# Fitting an antibody to a helical surface

A helical surface that mixes leucines and valines with glutamines, serines and charged side chains poses a chemical problem: a binder must cover the nonpolar patches without stranding polar groups away from water. Here that surface belongs to a regulatory protein from Planctomycetota, and the binder is an antibody Fv.

Target sequence: MAKNEYSEYQKAVISGYYSNLDTIMLQKLSELVSELYLTDSQADSTSSPQAKKDRLWQRVHKAMINIRVPPAIIDHIMQKKDVVILAKNLQDWLSYKRKK

Starting design: VH: EVQLVESGGGLVQPGGSLRLSCAASGFYLLMFSMNWVRQAPGKGLEWVGEIGGIADRGTTHYAESVKGRFTISRDDSKNSLYLQMNSLKTEDTAVYYCARPVNFFSLLYGPDYNTGPWGQGTTVTVSS VL: DIVMTQTPLSLSVTPGQPASISCKSSQSLVNEYGYESLNWVLQKPGQSPQRLIYEGSNRSSGVPDRFSGSGSGTDFTLKISRVEAEDVGVYYCMQDVDGGTFGQGTKLEIK

Predicted starting complex, target first:
Amino acid sequence: MAKNEYSEYQKAVISGYYSNLDTIMLQKLSELVSELYLTDSQADSTSSPQAKKDRLWQRVHKAMINIRVPPAIIDHIMQKKDVVILAKNLQDWLSYKRKK
Amino acid sequence: EVQLVESGGGLVQPGGSLRLSCAASGFYLLMFSMNWVRQAPGKGLEWVGEIGGIADRGTTHYAESVKGRFTISRDDSKNSLYLQMNSLKTEDTAVYYCARPVNFFSLLYGPDYNTGPWGQGTTVTVSS
Amino acid sequence: DIVMTQTPLSLSVTPGQPASISCKSSQSLVNEYGYESLNWVLQKPGQSPQRLIYEGSNRSSGVPDRFSGSGSGTDFTLKISRVEAEDVGVYYCMQDVDGGTFGQGTKLEIK
Repeated sequence: MAKNEYSEYQKAVISGYYSNLDTIMLQKLSELVSELYLTDSQADSTSSPQAKKDRLWQRVHKAMINIRVPPAIIDHIMQKKDVVILAKNLQDWLSYKRKK
Repeated sequence: EVQLVESGGGLVQPGGSLRLSCAASGFYLLMFSMNWVRQAPGKGLEWVGEIGGIADRGTTHYAESVKGRFTISRDDSKNSLYLQMNSLKTEDTAVYYCARPVNFFSLLYGPDYNTGPWGQGTTVTVSS
Repeated sequence: DIVMTQTPLSLSVTPGQPASISCKSSQSLVNEYGYESLNWVLQKPGQSPQRLIYEGSNRSSGVPDRFSGSGSGTDFTLKISRVEAEDVGVYYCMQDVDGGTFGQGTKLEIK
């Protein structure tokens, strides 16, 4: 799979795409970021924290599909499963959505 | 209601230390960058520093006048922001505010998130 | 470091008249997303600061529409179309493209 570095053309396409994203779905994603972060901080769960994290990442995956995030970006996020990478992507998507 | 409340100010001698706290309520700090701003008596506002949210891995930046002496930290599980001030000087005498800038995350949520709230301030006096 | 220069530093205005404050920066305030990282902040007497304008021209929630921000790059203006008694205070421009920097402030008084 090719690297996920974006050319200037790809950035322009992504910018145009994300400017129209549904705010409610973006709020849902930001809530999932918070849940993932807090799950990492839990110490005394009787269920495996990894099992909860796996369920949360499946919800992230579904949410990204529902808002039609480009497949290459979805694949990168789901391969890494790093809450910071997800949060940075969410920040970028929101910033391009706000373009006047 | 979105609020920021600073505490921990007081009288300290030059060379001393203080730790300021900023408690956030009505919103979660996790995604937000946060600022410390100060105002010396009779003077204007001066930016002290910032700490990024989770998207920035909590990266900090400081004004040159405090770099190396002040440290900003956050505890997102307590929804709190801190300013550790060491090697205090008389010119550090000020009212210290915490503030939430407007960023992408604040623009997702309604009016209470968009205002970029400021705390009421806590007073630090550095004198012999 | 980005230097922010405000003019005038003091304004005395008759109620109902317009007011205008200029802010110039030593460097472009356009961020990586193409927005102007310029804020206008008001500190009323005895109060904490409050953000009036973000990103050069966007009013914060609850800010009356008599306040407007304009400008781009390095030159910015805050206008108040009709000054009211409650507008008394000190107005600061502030950049947040690279750390933060405030202008010197403009004190607005009622004649």

Every structure and every effect on binding is a computed judgment, not a measurement. H: and L: mark the antibody's heavy and light chains, target residues have no prefix, and numbering is sequential along each chain.

## CDR-H3 and the target's last helix

H:Leu107 rests against Arg98. Is the H:p.Leu107Arg design predicted to bind better than, worse than or the same as the starting design?

Prediction: Better, and the mutation is kept. The arginine hydrogen-bonds to the Leu94 backbone, while H:Leu30 gains contact with Val33. In this setting, a long hydrogen-bond donor may suit the end of the helix.

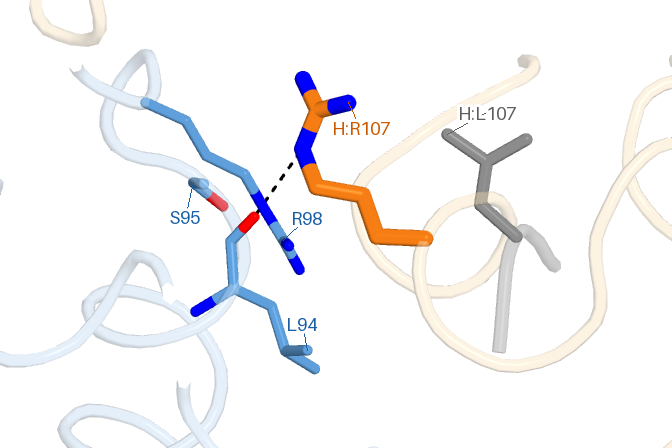
H:p.Leu107Arg, with the old side chain gray, the new one orange, and target residues Leu94, Ser95 and Arg98 blue. Throughout, dashed lines are the polar contacts of just the one model drawn; the text follows the consensus of the predictions, so the two can differ.

## CDR-L1 and the heavy-chain loops

L:Tyr33 hydrogen-bonds to Lys88, Gln91 and Asp92, lies against Asp92, Ser95 and Tyr96, and shares a backbone hydrogen bond with Lys97. With L:p.Tyr33Met, is predicted binding increased, decreased or unchanged?

Prediction: Decreased. The pose shifts, and methionine touches only Ser95. Losing the hydroxyl and ring probably removes interactions that nothing in this design replaces.

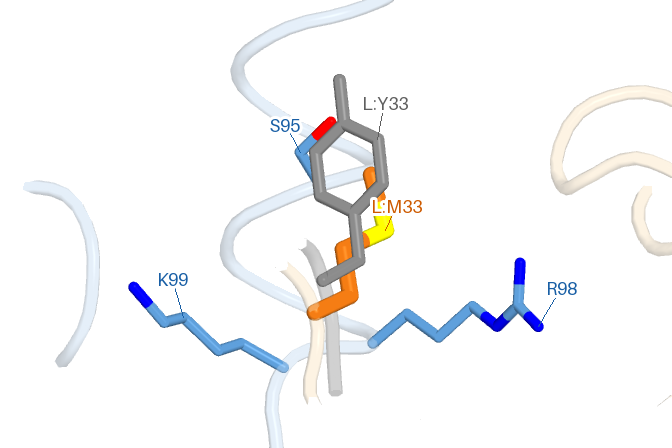
L:p.Tyr33Met near Ser95, Arg98 and Lys99, with the old binder overlaid on the new pose.

In CDR-H1, H:Leu30 contacts Val33, Ser34 and Tyr37, while L:Tyr33 holds its network around Asp92. Claim: H:p.Leu30Tyr with L:p.Tyr33Gln improves on the best design so far. Agree or disagree?

Prediction: Disagree; modelled binding is far worse. The binder cannot be placed reliably, so contacts offer no explanation, and neither mutation can be blamed alone.

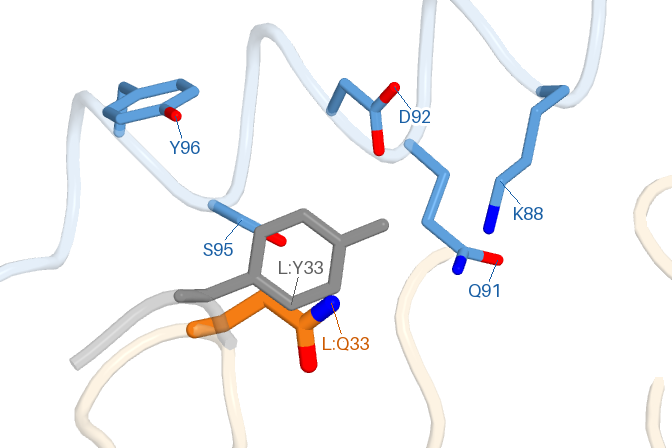
L:p.Tyr33Gln with Lys88, Gln91, Asp92, Ser95 and Tyr96.

L:Glu32 forms a salt bridge with Lys3, and the L:Gly34 backbone hydrogen-bonds to Lys97. What is the expected effect of L:p.Glu32Trp with L:p.Gly34Thr?

Prediction: Negative. Tryptophan only grazes Ser95 and Lys99, and threonine finds no lasting partner. Trading two polar interactions for poorly seated bulk may explain the joint result.

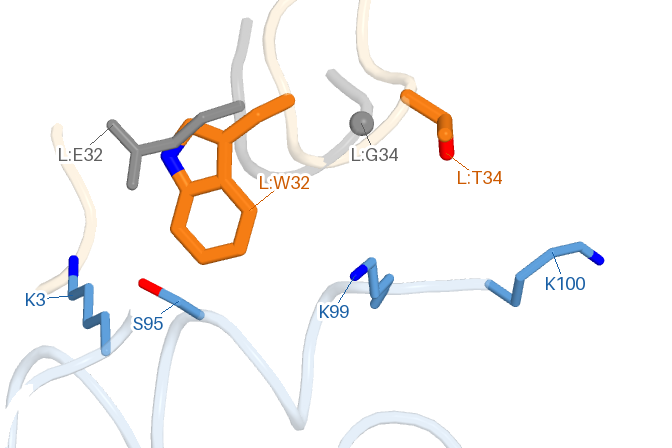
L:p.Glu32Trp and L:p.Gly34Thr with Lys3, Ser95, Lys99 and Lys100, the old binder overlaid on the new pose.

In CDR-H3, H:Tyr109 brushes Gln27, while L:Gly34 bonds to Lys97. Is a design with H:p.Tyr109Glu and L:p.Gly34Arg better than, worse than or the same as the best design so far?

Prediction: About the same, so neither is kept. Neither new residue holds a contact. CDR-H1 rearranges its packing, and H:Leu108 loses its backbone bond to Gln27. Gains and losses may roughly cancel.

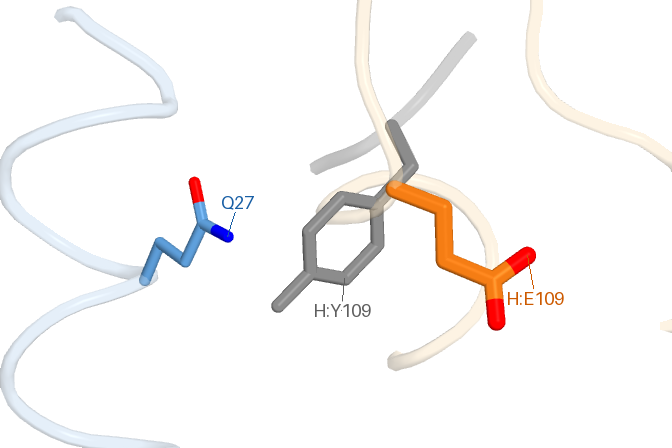
H:p.Tyr109Glu beside Gln27.

L:Gly34 still has its backbone bond to Lys97. Does L:p.Gly34Glu leave computed binding increased, decreased or unchanged?

Prediction: Essentially unchanged, and glycine stays. Glutamate forms a salt bridge with Lys99, but H:Leu30 leaves Val33 and framework residue H:Asp76 leaves Tyr37. An ion pair with a lysine in the target's tail may be worth little, since water competes for both charges.

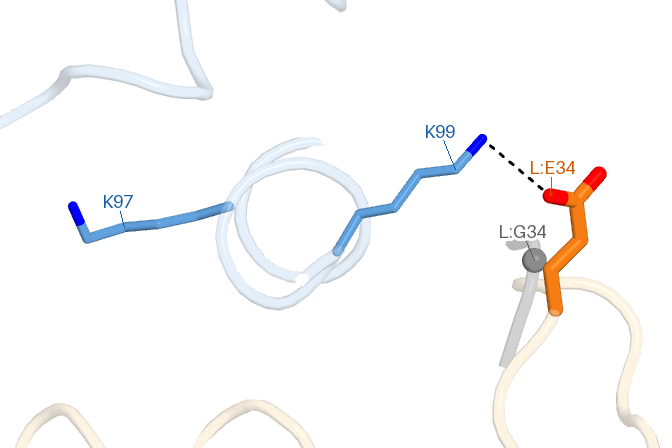
L:p.Gly34Glu with Lys97 and Lys99.

L:Tyr35 leans on Lys97. Claim: L:p.Tyr35Ser improves on the best design so far. Agree or disagree?

Prediction: Disagree; it is about equal. Serine makes no persistent contact, suggesting that the ring contributes little in this pose.

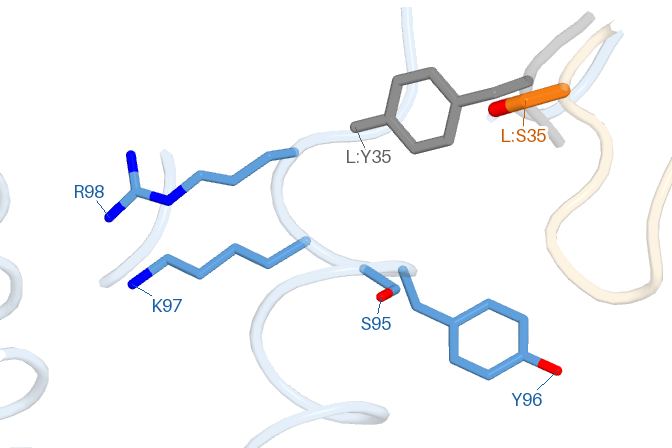
L:p.Tyr35Ser with Ser95, Tyr96, Lys97 and Arg98.

With L:Tyr35 still against Lys97, what is the expected effect of L:p.Tyr35Trp?

Prediction: Neutral, and tyrosine stays. Tryptophan keeps the Lys97 contact and hydrogen-bonds to the Ser95 backbone. CDR-H1 gains some packing, while H:Leu108 loses its bond to Gln27. Side-chain size seems to matter little here.

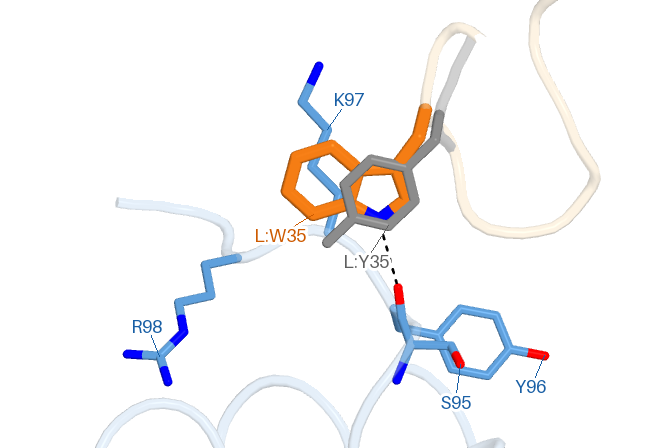
L:p.Tyr35Trp with Ser95, Tyr96, Lys97 and Arg98.

## The helix face around Tyr37

H:Leu30 sits against Val33, Ser34 and Tyr37. Is the H:p.Leu30Phe design better than, worse than or the same as the best design so far?

Prediction: Better, and the mutation is carried forward. Phenylalanine covers Ser34, Tyr37 and Leu38. Nearby, H:Tyr28 gains Ser34 and Leu38 and H:Met31 gains Val33, although some heavy-chain contacts with Val83, Ala87 and Lys88 disappear. The broad ring plausibly seats CDR-H1 better along this largely nonpolar face.

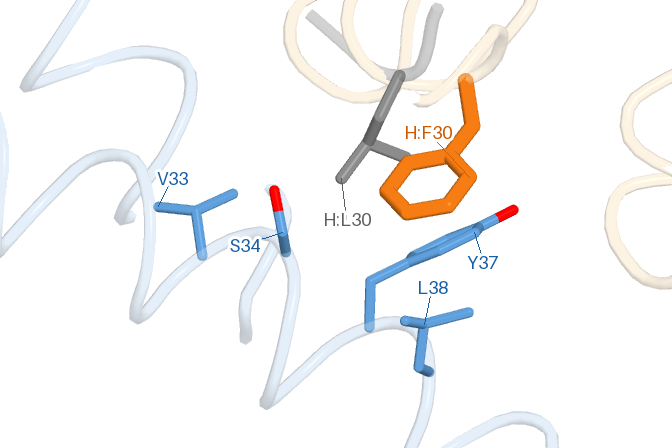
H:p.Leu30Phe with Val33, Ser34, Tyr37 and Leu38.

In CDR-H2, H:Ile54 touches Tyr37 and Ala87, while L:Tyr35 now touches Ser95 and bonds to its backbone. With H:p.Ile54Val and L:p.Tyr35Gly, is predicted binding increased, decreased or unchanged?

Prediction: Greatly decreased. Valine contacts Tyr37 and Val84, and glycine has no stable partner. H:Leu108 loses its packing against Gln27, and L:Glu32 loses a salt bridge it had formed with Lys88. The smaller valine may fill its space less well, or glycine may loosen CDR-L1; the two effects cannot be separated.

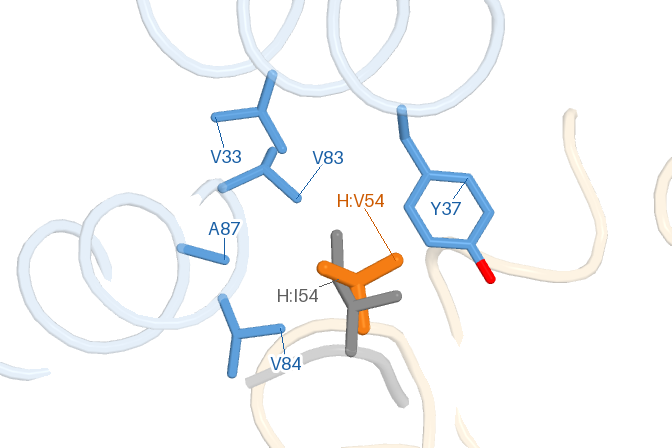
H:p.Ile54Val with Val33, Tyr37, Val83, Val84 and Ala87.

## The stretch from Lys88 to Lys100, alongside CDR-H1

With H:Phe30 in place, L:Tyr33 bonds to Lys88, Gln91 and Asp92 and lies against Asp92, Ser95 and Tyr96. Claim: L:p.Tyr33Met improves this design. Agree or disagree?

Prediction: Disagree; it is expected to bind worse. Methionine reaches only Ser95, and L:Glu32 parts from both Lys88 and the like-charged Asp92. The lost hydrogen bonds again appear to go uncompensated.

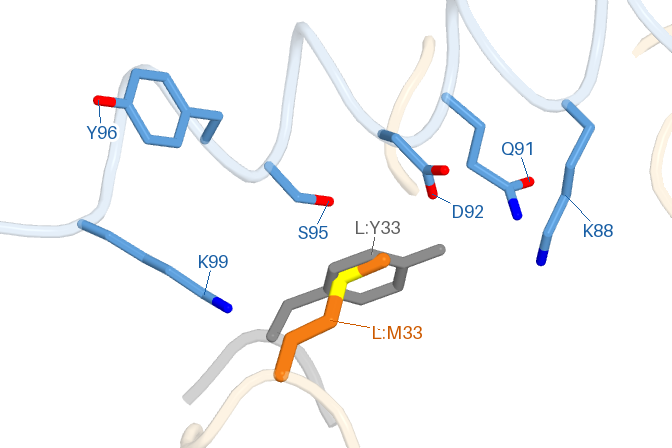
L:p.Tyr33Met with Lys88, Gln91, Asp92, Ser95, Tyr96 and Lys99.

H:Phe30 covers Ser34, Tyr37 and Leu38, and H:Arg107 bonds to the Leu94 backbone. What is the expected effect of H:p.Phe30Ser with H:p.Arg107Met?

Prediction: Neutral, so neither is kept. Serine hydrogen-bonds to Ser34 and touches Tyr37, while methionine lies along Leu94, Lys97 and Arg98. These contacts may offset the lost Leu38 packing, but each mutation's share is unknown.

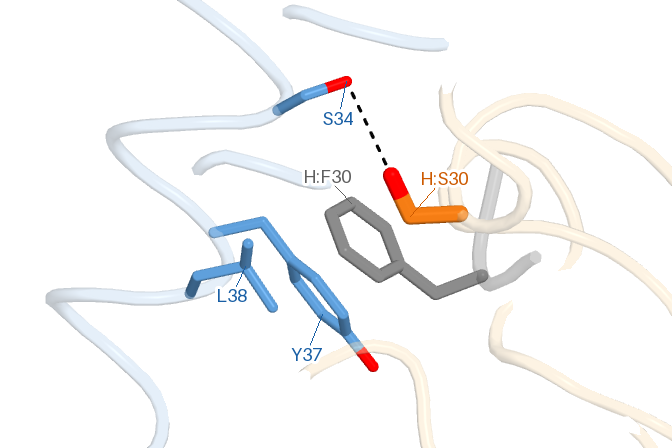
H:p.Phe30Ser with Ser34, Tyr37 and Leu38.

H:Arg107 bonds to the Leu94 backbone, and L:Tyr33 to Lys88, Gln91 and Asp92. Is a design with H:p.Arg107Leu and L:p.Tyr33Met better than, worse than or the same as the best design so far?

Prediction: Better, and both are kept. Leucine meets Arg98, while methionine touches Ser95 and Arg98 and shares a backbone hydrogen bond with Lys100. L:Gly34 also bonds to Lys100, and L:Tyr35 engages Arg98.

Since the same methionine fares worse alongside H:Arg107, the two positions appear coupled. Removing a positive charge near Arg98 may let the target's basic tail settle against CDR-L1, compensating for the lost tyrosine network.

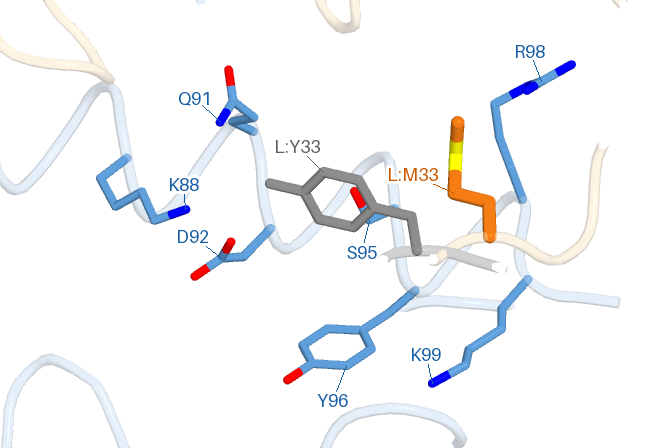
L:p.Tyr33Met with Lys88, Gln91, Asp92, Ser95, Tyr96, Arg98 and Lys99.

## Heavy-chain contacts at Val84 and Leu38

In CDR-H2, H:Arg57 rests on Val84. Does H:p.Arg57Met leave computed binding increased, decreased or unchanged?

Prediction: Essentially unchanged, and arginine stays. Methionine only skims Val84, which suggests that neither the charge nor close packing matters much here.

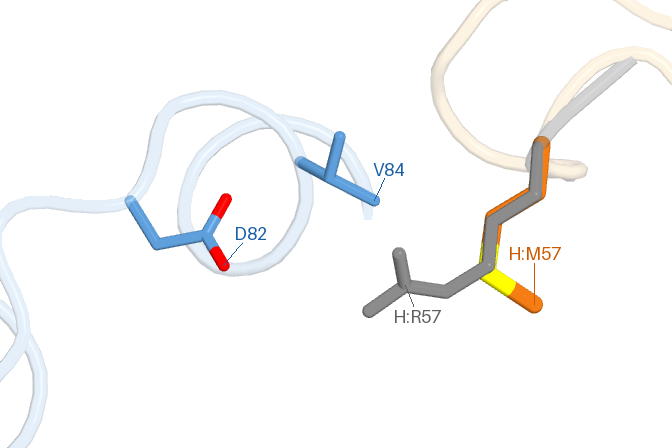
H:p.Arg57Met with Asp82 and Val84.

In CDR-H1, H:Tyr28 lies against Ser34 and Leu38. Claim: H:p.Tyr28Asn improves on the best design so far. Agree or disagree?

Prediction: Disagree; modelled binding is far worse. Asparagine scarcely reaches Ser34, and across the interface L:Met33 loses Arg98 and Lys100, despite some new CDR-H3 packing. A short polar side chain probably cannot replace the ring's cover over Leu38.

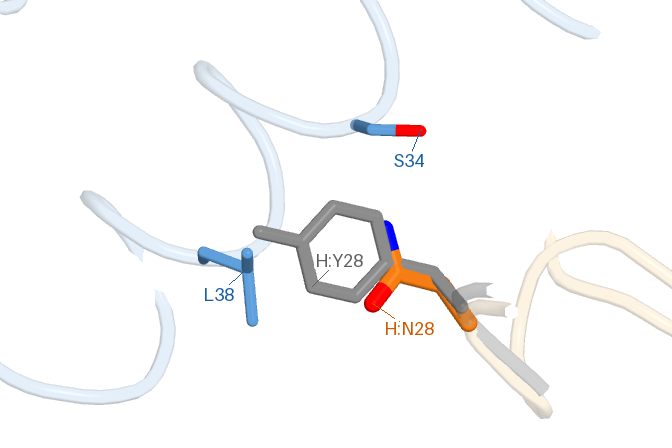
H:p.Tyr28Asn with Ser34 and Leu38.

## The whole interface

The best design overall carries H:p.Leu30Phe and L:p.Tyr33Met, with H:Leu107 restored. It is predicted to bind far better than the starting design, and its interface is modelled with moderate confidence.

Final design: VH: EVQLVESGGGLVQPGGSLRLSCAASGFYLFMFSMNWVRQAPGKGLEWVGEIGGIADRGTTHYAESVKGRFTISRDDSKNSLYLQMNSLKTEDTAVYYCARPVNFFSLLYGPDYNTGPWGQGTTVTVSS VL: DIVMTQTPLSLSVTPGQPASISCKSSQSLVNEMGYESLNWVLQKPGQSPQRLIYEGSNRSSGVPDRFSGSGSGTDFTLKISRVEAEDVGVYYCMQDVDGGTFGQGTKLEIK

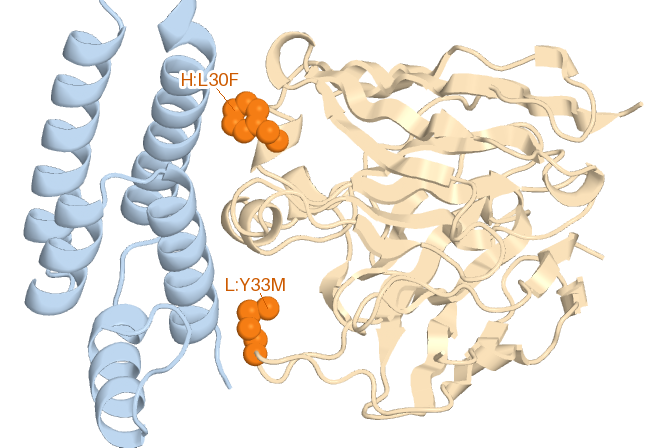
The final complex, with the target pale blue, the binder pale orange and side chains that differ from the start as orange spheres.

The predictions favor aromatic rings at H:Tyr28 and H:Phe30 over the patch formed by Ser34, Tyr37 and Leu38. Nonpolar side chains fill out the modelled interface, with H:Ile54 between Tyr37 and Ala87 and H:Leu108 against Leu26 and Leu94. Near Arg98, the predictions favor uncharged H:Leu107 and L:Met33 together, with the CDR-L1 backbone bonding to Lys100.

L:Gly34, L:Tyr35 and H:Arg57 tolerate some substitutions without predicted gain. The predictions argue against a small polar replacement for H:Tyr28 and against pairing L:Met33 with H:Arg107. They also disfavor three combinations whose members are not tested singly: H:Tyr30 with L:Gln33, L:Trp32 with L:Thr34, and H:Val54 with L:Gly35.